The binder covers a largely hydrophobic surface of an SCP2 domain-containing protein, where helices meet a strand and a short loop. It is a nanobody, with CDR2 lying against the helices and CDR1 and CDR3 reaching across to the strand.

Target sequence: MSAKELLGQIVGRANGNEAVKKDLTGFNKVFQFKVSDSSPFYVAIENGSVALKDGDAPSPSATITGTDAVLSDMFSGKLDPIKAFMAGQIKVSGDVFSTQKLTGVISKLRA

Starting nanobody: EVQLVESGGGQVETGGSLRLSCQASGSVRTINLIAWFRQRPGKEREFVATIFYIFNKITYGSSVKGRFTISRDNAKSTVYLQMNSLKPEDTAVYYCYAKTADSESWGQGTQVTVSS

Backbone model:
Amino acid sequence: MSAKELLGQIVGRANGNEAVKKDLTGFNKVFQFKVSDSSPFYVAIENGSVALKDGDAPSPSATITGTDAVLSDMFSGKLDPIKAFMAGQIKVSGDVFSTQKLTGVISKLRA
Amino acid sequence: EVQLVESGGGQVETGGSLRLSCQASGSVRTINLIAWFRQRPGKEREFVATIFYIFNKITYGSSVKGRFTISRDNAKSTVYLQMNSLKPEDTAVYYCYAKTADSESWGQGTQVTVSS
Repeated sequence: MSAKELLGQIVGRANGNEAVKKDLTGFNKVFQFKVSDSSPFYVAIENGSVALKDGDAPSPSATITGTDAVLSDMFSGKLDPIKAFMAGQIKVSGDVFSTQKLTGVISKLRA
Repeated sequence: EVQLVESGGGQVETGGSLRLSCQASGSVRTINLIAWFRQRPGKEREFVATIFYIFNKITYGSSVKGRFTISRDNAKSTVYLQMNSLKPEDTAVYYCYAKTADSESWGQGTQVTVSS
């Protein structure tokens, strides 16, 4: 399962979860994913709603870069994130602090 | 760019405690990971503790786990290393380290000396 497909499942669960939607109310951020071996996509969070979109966002809050396999492992909880980061397999540019809300949702709702 | 300044080092007797501080300045919101390393006399620099900001994950080196605690105060852009139950083998220069997507930074270090 691709990183985009896996994240799409998580996004669908987030939009169906009232506690998560409430937690995301007032949090308005856009997270770009640059997939070095596949097409880019981004997640937009706006007023408790989460959207997964193809391509490049016009002004992302942060950009997460990695291969499809590494991002898939990250979203499924199979990745040691510190080891992957120190090896250069994942990097995050922009407002890194804002990504904690997104990664919290991913961790809560992954299968 | 990120700049790091350590403080809180000094001399303490075996069994004592010290608290180190690492204050970050510059583009601090871009930090992916912040860590403490140390260099004992005649040894290579070794990992002590880290916070990976993206997942809020903390990891310790095996020789300090249970005795040292890393923590942060984001409002002050400061990371702390609480060192308890200190041993002479903890004598080292302690370095703060930060890694962003495109760069890494080291502090100048702070000396910790644990006497018998």

Numbering is sequential along each chain and follows no antibody scheme, and every edit is to the binder. The structures and binding effects, however plausible, are computed predictions and have not been measured.

## Candidate 1: position 53

With tyrosine 53 to valine, in CDR2, the binder is predicted to bind about as strongly as the starting design, which remains the running best. Either residue rests against the target's Phe97 and keeps a backbone hydrogen bond to its Gln100, so the ring seems dispensable here.

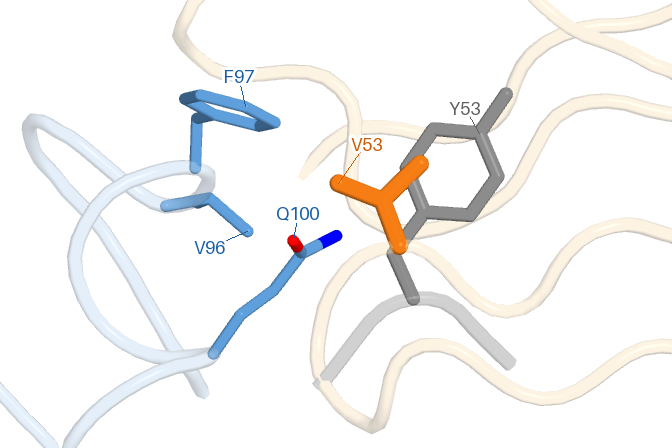
Tyrosine 53 (gray) to valine (orange), with the target's Val96, Phe97 and Gln100 in blue. In every panel, a dashed line is a polar contact in that particular model; some don't hold up in repeat predictions, and the text doesn't count them.

## Candidate 2: position 57

On changing lysine 57 to isoleucine, predicted affinity increases, and this becomes the running best. The lysine leans on the target's Ile82, whereas isoleucine only grazes that residue and the adjacent Pro81. Removing a charge beside a nonpolar patch might help, but the contacts do not explain the gain.

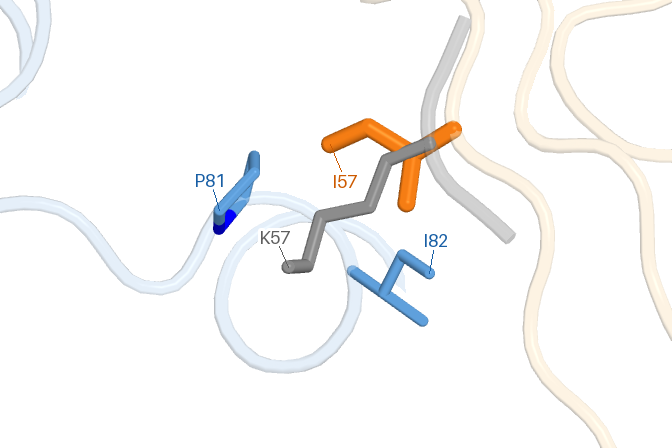
Lysine 57 to isoleucine, beside the target's Pro81 and Ile82.

## Candidate 3: position 55

For phenylalanine 55 to aspartate, the computed binding outlook is strongly negative. The ring nestles among the target's Met74, Pro81 and Thr103, and the aspartate variant cannot be placed reliably. A small, charged group is probably a poor substitute in these mostly nonpolar surroundings.

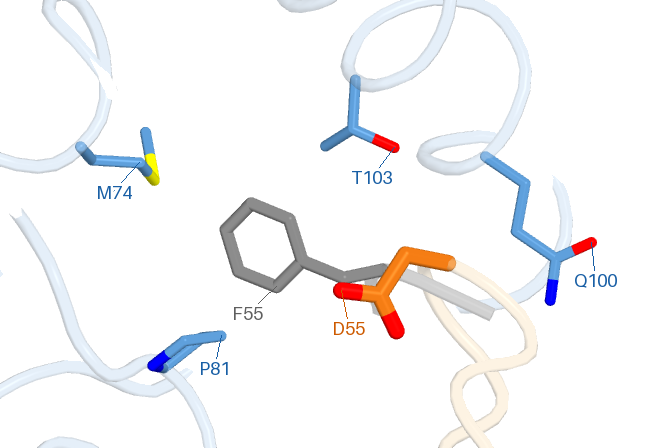
Phenylalanine 55 to aspartate, laid onto the earlier design's pose, with the target's Met74, Pro81 and Thr103.

## Candidate 4: position 53

Following tyrosine 53 to valine, now alongside the binder's Ile57, the modelled complex shows impaired binding. Valine keeps the contact with the target's Phe97 and the backbone hydrogen bond to its Gln100, and also reaches its Val96. These contacts leave the loss unexplained, but the same edit can evidently fare differently in another background.

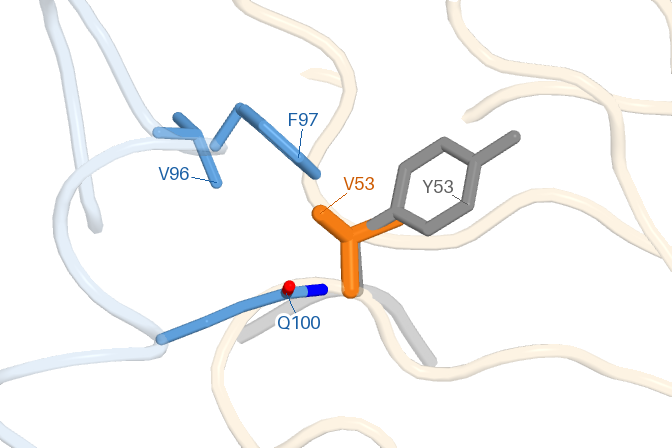
Tyrosine 53 to valine, near the target's Val96, Phe97 and Gln100.

## Candidate 5: positions 32, 57 and 99

As for asparagine 32 to glutamine, isoleucine 57 to lysine and lysine 99 to proline together, the prediction is much looser binding. Beforehand, the binder's Asn32 hydrogen-bonds to the backbone of the target's Val92, and Lys99 of the binder lies against the target's Phe85 and Met86. Afterwards, no dependable arrangement emerges, and this candidate alone cannot apportion the loss.

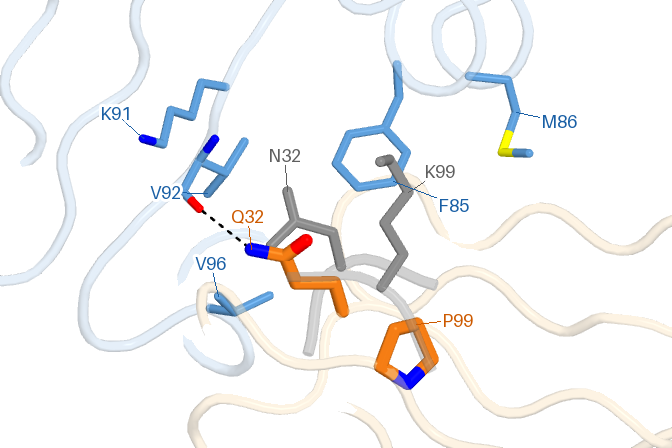
Asparagine 32 to glutamine and lysine 99 to proline, with the target's Phe85, Met86 and Val92.

## Candidate 6: positions 52, 53 and 57

After phenylalanine 52 to leucine, tyrosine 53 to valine and isoleucine 57 to lysine, the nanobody is expected to bind more tightly. All three edits pass into the running best, restoring the original lysine.

Leucine covers the target's Pro81, Ile82 and Phe85 as the ring did, valine adds the target's Val96, and lysine sits firmly against its Pro81 and Ile82. The binder's Leu33 shifts from the target's Phe85 to Met86, while the binder's Phe37 and Thr50 reach the target's Met86 and Ile82, respectively. Smaller side chains may let this face settle differently, though no single edit can take the credit.

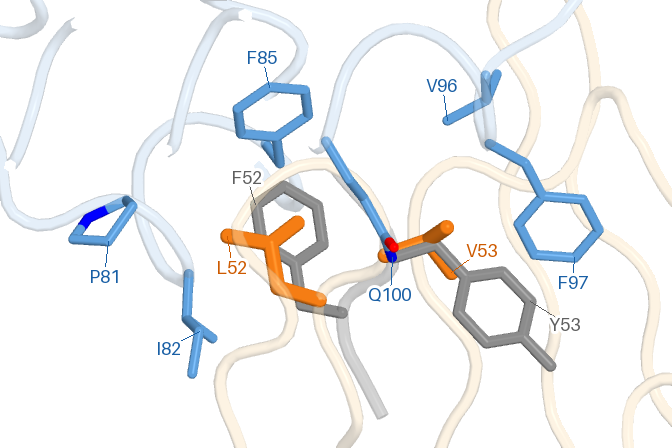
Phenylalanine 52 to leucine and tyrosine 53 to valine, with the target's Pro81, Ile82, Phe85 and Phe97.

## Candidate 7: position 28

With valine 28 to tyrosine, in CDR1, the binder is predicted to bind more strongly and becomes the running best. Valine scarcely reaches the target's Phe97, but tyrosine rests against it, plausibly giving that ring an aromatic partner. Elsewhere, the binder's Ile54 gains the target's Ile64, and the binder's Arg72 leaves the target's Phe97.

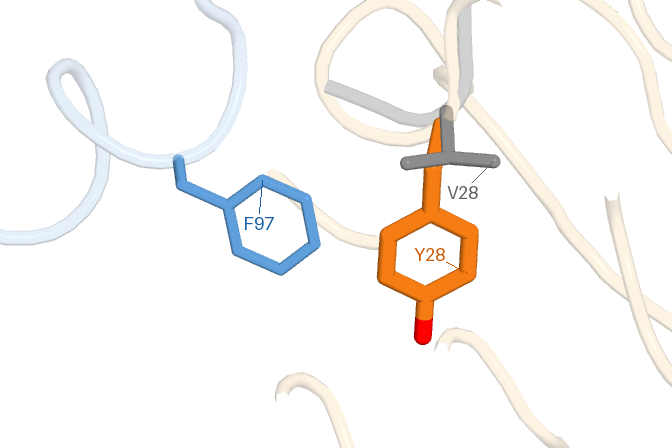
Valine 28 to tyrosine, beside the target's Phe97.

## Candidate 8: position 52

On changing leucine 52 to isoleucine, predicted affinity decreases. Of the target's Pro81, Ile82 and Phe85, the new side chain keeps only Phe85, and the binder's Thr50 also loses the target's Ile82. The two residues are isomers, so branching next to the backbone probably gives a less suitable shape.

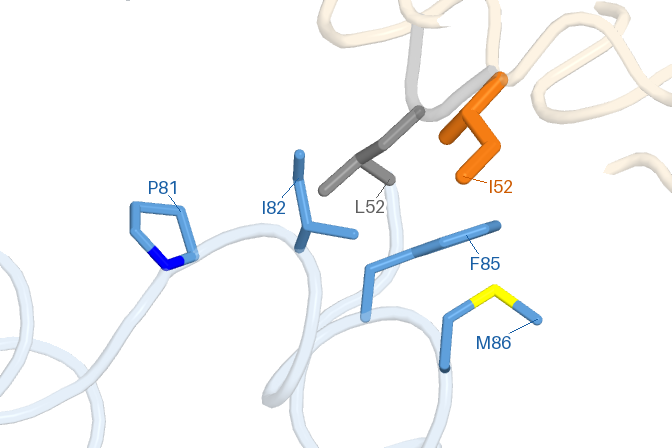
Leucine 52 to isoleucine, with the target's Pro81, Ile82 and Phe85.

## Candidate 9: positions 52, 53 and 54

For leucine 52 to phenylalanine, valine 53 to tyrosine and isoleucine 54 to leucine, the computed binding outlook is roughly neutral, and the running best stands. Position 52 keeps its partners, while 53 and 54 lose their backbone hydrogen bonds to the target's Gln100 and Thr103. New nonpolar contacts, including the binder's Leu54 and Phe55 with the target's Val92 and Ile106, respectively, may compensate.

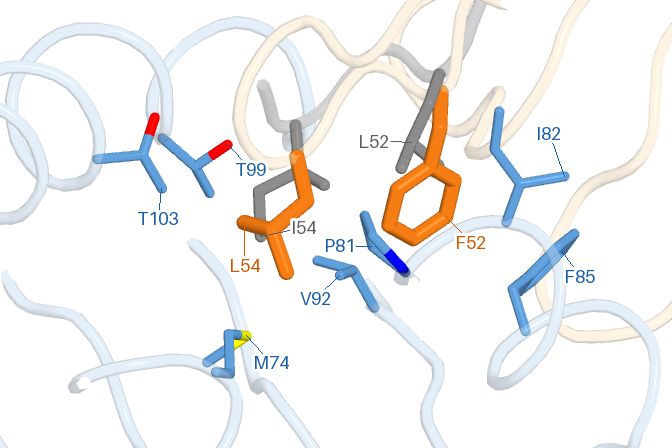
Isoleucine 54 to leucine and leucine 52 to phenylalanine, with the target's Pro81, Phe85, Val92 and Thr103.

## Candidate 10: position 99

Following lysine 99 to proline, in CDR3, the modelled complex shows severely impaired binding. Lysine lies along the target's Phe85 and Met86, whereas proline finds no lasting partner. The binder's Asn32 also loses its hydrogen bond to the target's Val92, suggesting that proline's constrained backbone disturbs more than its own site.

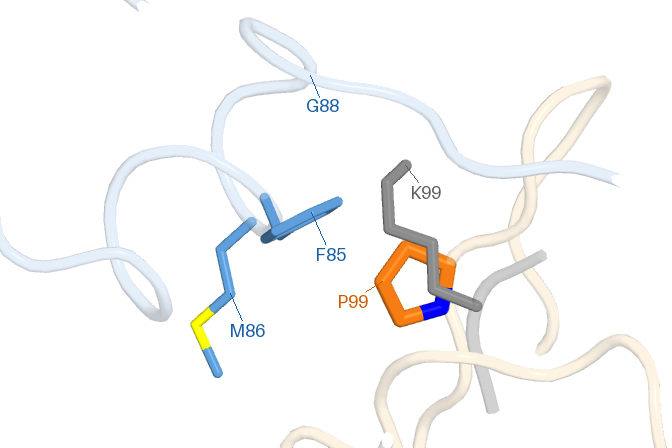
Lysine 99 to proline, near the target's Phe85, Met86 and Gly88.

## Candidate 11: position 101

As for alanine 101 to serine, the prediction is looser binding. Alanine touches the target's Ser93 and serine adds its Lys91, while the binder's Lys99 loses the target's Phe85. The hydroxyl gains no hydrogen bond to the target, so it may shed water without repayment.

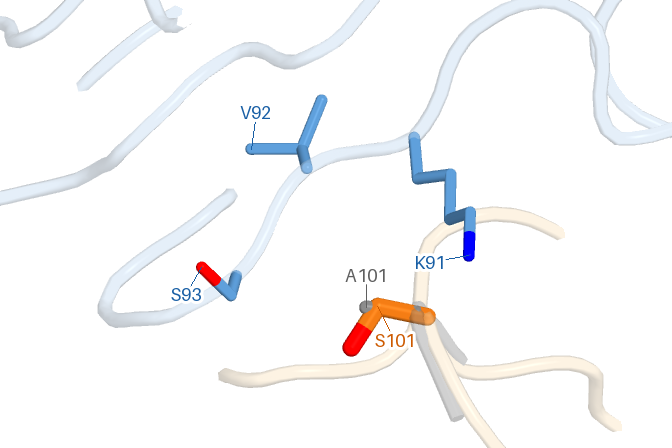
Alanine 101 to serine, beside the target's Lys91, Val92 and Ser93.

## Candidate 12: position 54

After isoleucine 54 to leucine alone, the nanobody is expected to bind less tightly. Leucine retains the target's Thr99 and Thr103, including the backbone hydrogen bond, but trades its Ile64 and Phe85 for Val92. Isoleucine's shape seems to fit better in this loop, although leucine is tolerated alongside the aromatic neighbours of candidate 9.

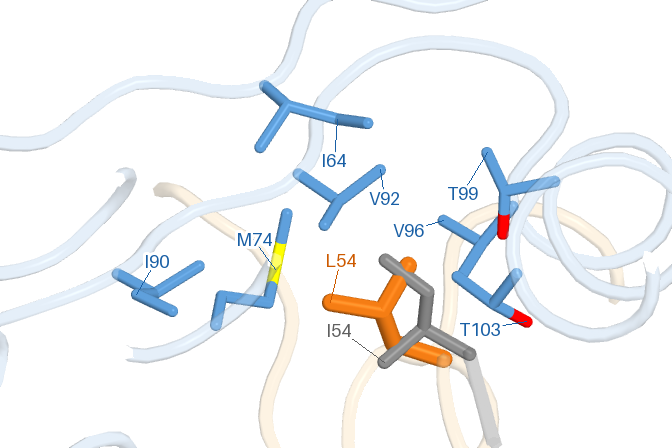
Isoleucine 54 to leucine, among the target's Ile64, Val92, Thr99 and Thr103.

## Candidate 13: position 32

With asparagine 32 to leucine, the binder is predicted to bind far more weakly than the running best. Leucine still meets the target's Phe85 and Val92 and adds its Val96, but cannot hydrogen-bond to the Val92 backbone. Some CDR2 contacts go too. Extra nonpolar contact apparently cannot replace an amide that satisfies a polar backbone group.

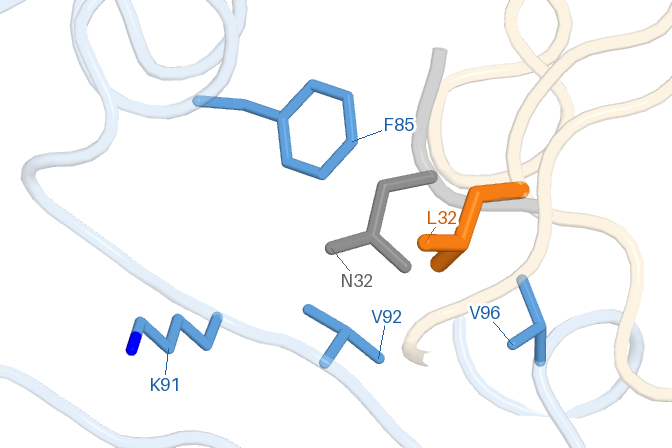
Asparagine 32 to leucine, with the target's Phe85, Val92 and Val96.

## Candidate 14: position 30

On changing threonine 30 to valine, predicted affinity falls. Both residues only brush the target's Val92, Gly94 and Val96. Farther off, the binder's Ile54 exchanges its packing against the target's Ile64, Thr99 and Thr103 for Val96. Replacing a hydroxyl with a methyl may act indirectly, but the local contacts give no explanation.

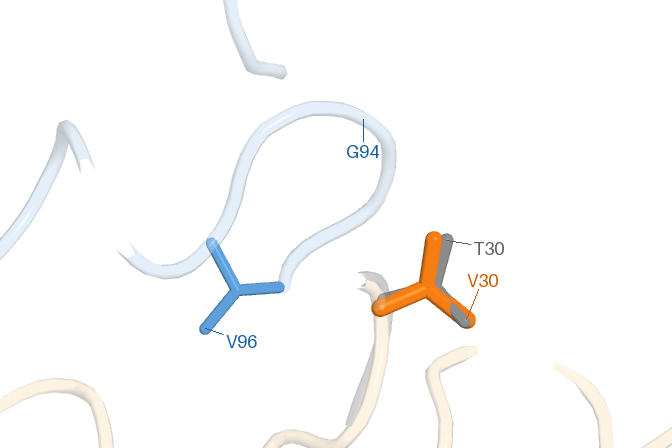
Threonine 30 to valine, near the target's Gly94 and Val96.

## Candidate 15: position 53

For valine 53 to phenylalanine, the computed binding outlook is about neutral, and the edit is not kept. The ring gives up the target's Val96 but retains its Phe97 and the backbone hydrogen bond to its Gln100. The binder's Ile54 changes partners as in candidate 14, perhaps offset here by a new hydrogen bond from the binder's Asn56 to the target's Gln100.

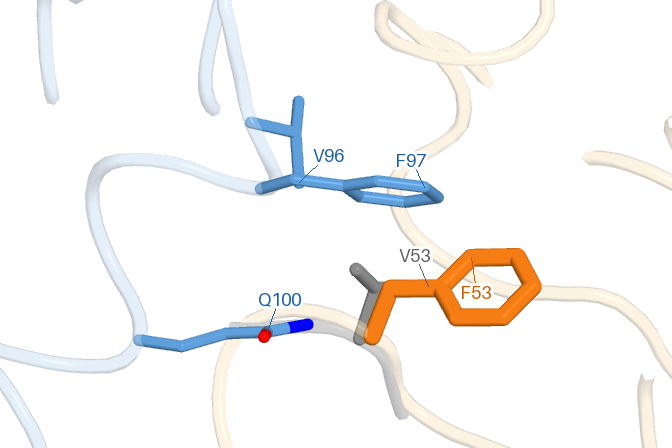
Valine 53 to phenylalanine, with the target's Val96, Phe97 and Gln100.

## Candidate 16: position 101

Following alanine 101 to lysine, the modelled complex shows weaker binding. Like serine, lysine touches the target's Lys91 as well as Ser93, and again the binder's Lys99 leaves the target's Phe85. Charge repulsion could contribute, but serine is uncharged, so a preference for a small nonpolar residue better fits both results.

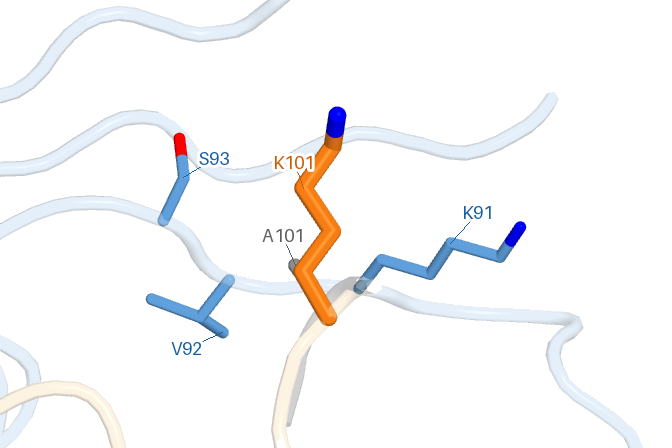
Alanine 101 to lysine, beside the target's Lys91, Val92 and Ser93.

## Candidate 17: position 97

As for tyrosine 97 to aspartate, predicted binding is much like that of the running best, which stays in place. Tyrosine touches the target's Met86, while aspartate makes no persistent contact, and the binder's Lys99 loses the target's Phe85 and Met86. Others may fill in, as the binder's Leu33 meets that phenylalanine and its Phe47 and Thr50 reach the methionine.

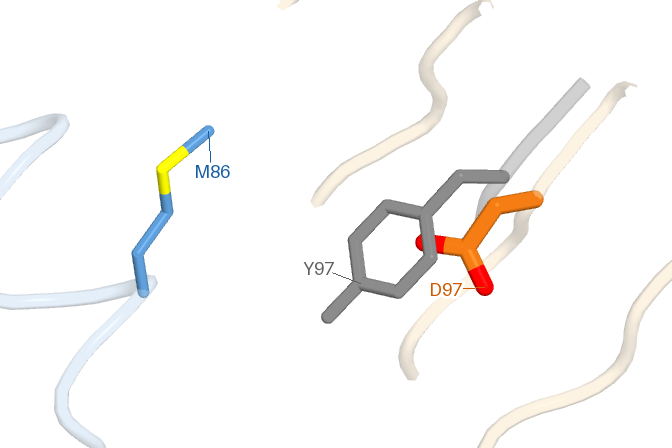
Tyrosine 97 to aspartate, near the target's Met86.

## Candidate 18: position 52

After leucine 52 to tryptophan, the nanobody is expected to bind much less tightly. The indole keeps the target's Ile82 and Phe85 but exchanges its Pro81 for Met86. The binder's Asn32, Leu33 and Thr50 lose their packing against the target's Val92, Met86 and Ile82, respectively, suggesting that so much bulk displaces the neighbours.

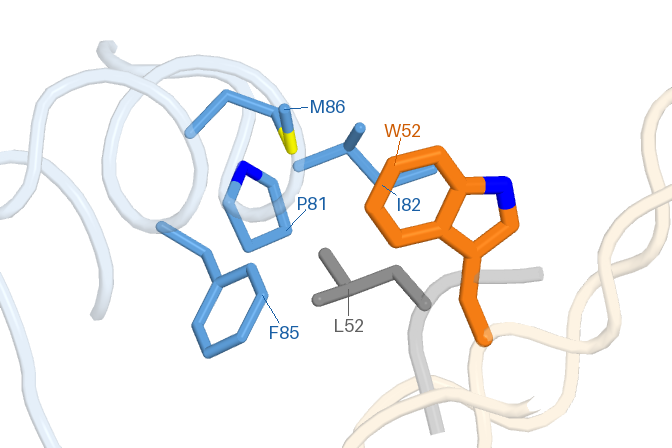
Leucine 52 to tryptophan, with the target's Pro81, Ile82, Phe85 and Met86.

## Candidate 19: position 99

With lysine 99 to tryptophan, the binder is predicted to bind more weakly. Tryptophan leaves the target's Phe85 and Met86 for its Lys91. Lysine's flexible hydrocarbon stem can presumably follow this nonpolar surface in a way that a rigid indole cannot.

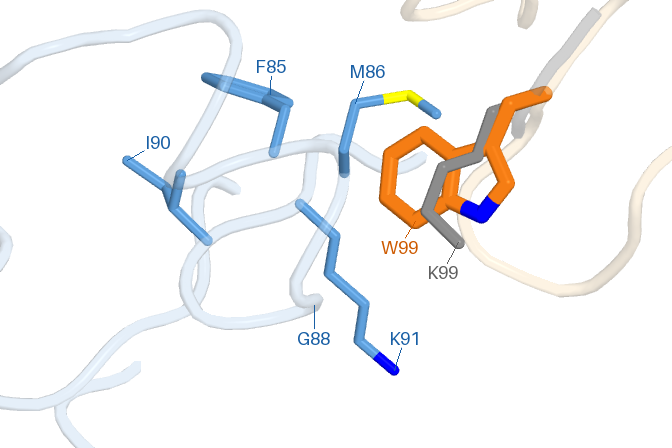
Lysine 99 to tryptophan, with the target's Phe85, Met86 and Lys91.

## The final design

The overall best is candidate 7, which differs from the start by valine 28 to tyrosine, phenylalanine 52 to leucine and tyrosine 53 to valine. It is predicted to bind far better than the starting design, and its interface is modelled with confidence.

Final nanobody: EVQLVESGGGQVETGGSLRLSCQASGSYRTINLIAWFRQRPGKEREFVATILVIFNKITYGSSVKGRFTISRDNAKSTVYLQMNSLKPEDTAVYYCYAKTADSESWGQGTQVTVSS

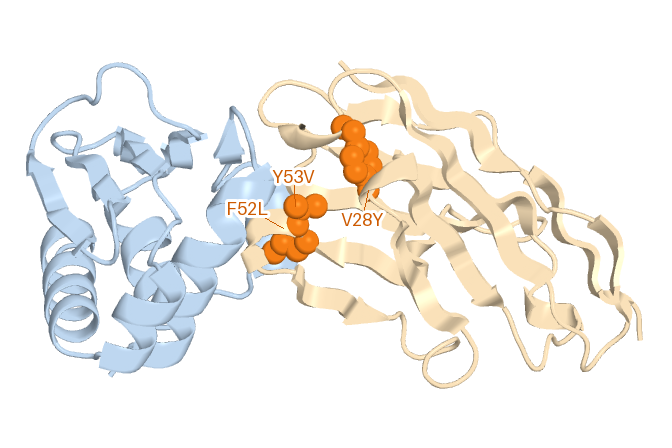
The whole final complex, with the target pale blue, the binder pale orange and the side chains that differ from the start as orange spheres.

## What this target wants

The predictions favor closely fitted hydrophobic side chains in CDR2. Against the target's Pro81, Ile82 and Phe85, position 52 takes leucine, or phenylalanine, more readily than isoleucine or tryptophan. Isoleucine suits 54, beside the target's Thr99 and Thr103, and phenylalanine suits 55, against its Met74 and Pro81. Position 53 accepts valine or an aromatic ring, depending on background, and 57 can carry lysine or isoleucine.

In CDR1, they favor tyrosine at 28 against the target's Phe97, and asparagine at 32 to hydrogen-bond with the backbone of its Val92. The binder's Arg29 forms a salt bridge with the target's Asp95 and a backbone hydrogen bond with its Val96 in both the starting and final designs, though no edit tests it. In CDR3, flexible lysine at 99 and small alanine at 101 fare best, while tyrosine at 97 appears replaceable.

The predictions argue most strongly against aspartate at 55, tryptophan at 52, leucine at 32 and proline at 99. Even conservative edits, such as threonine 30 to valine or swapping leucine and isoleucine, can cost predicted affinity, so each side chain is best judged by its shape and its neighbours as well as its hydrophobicity.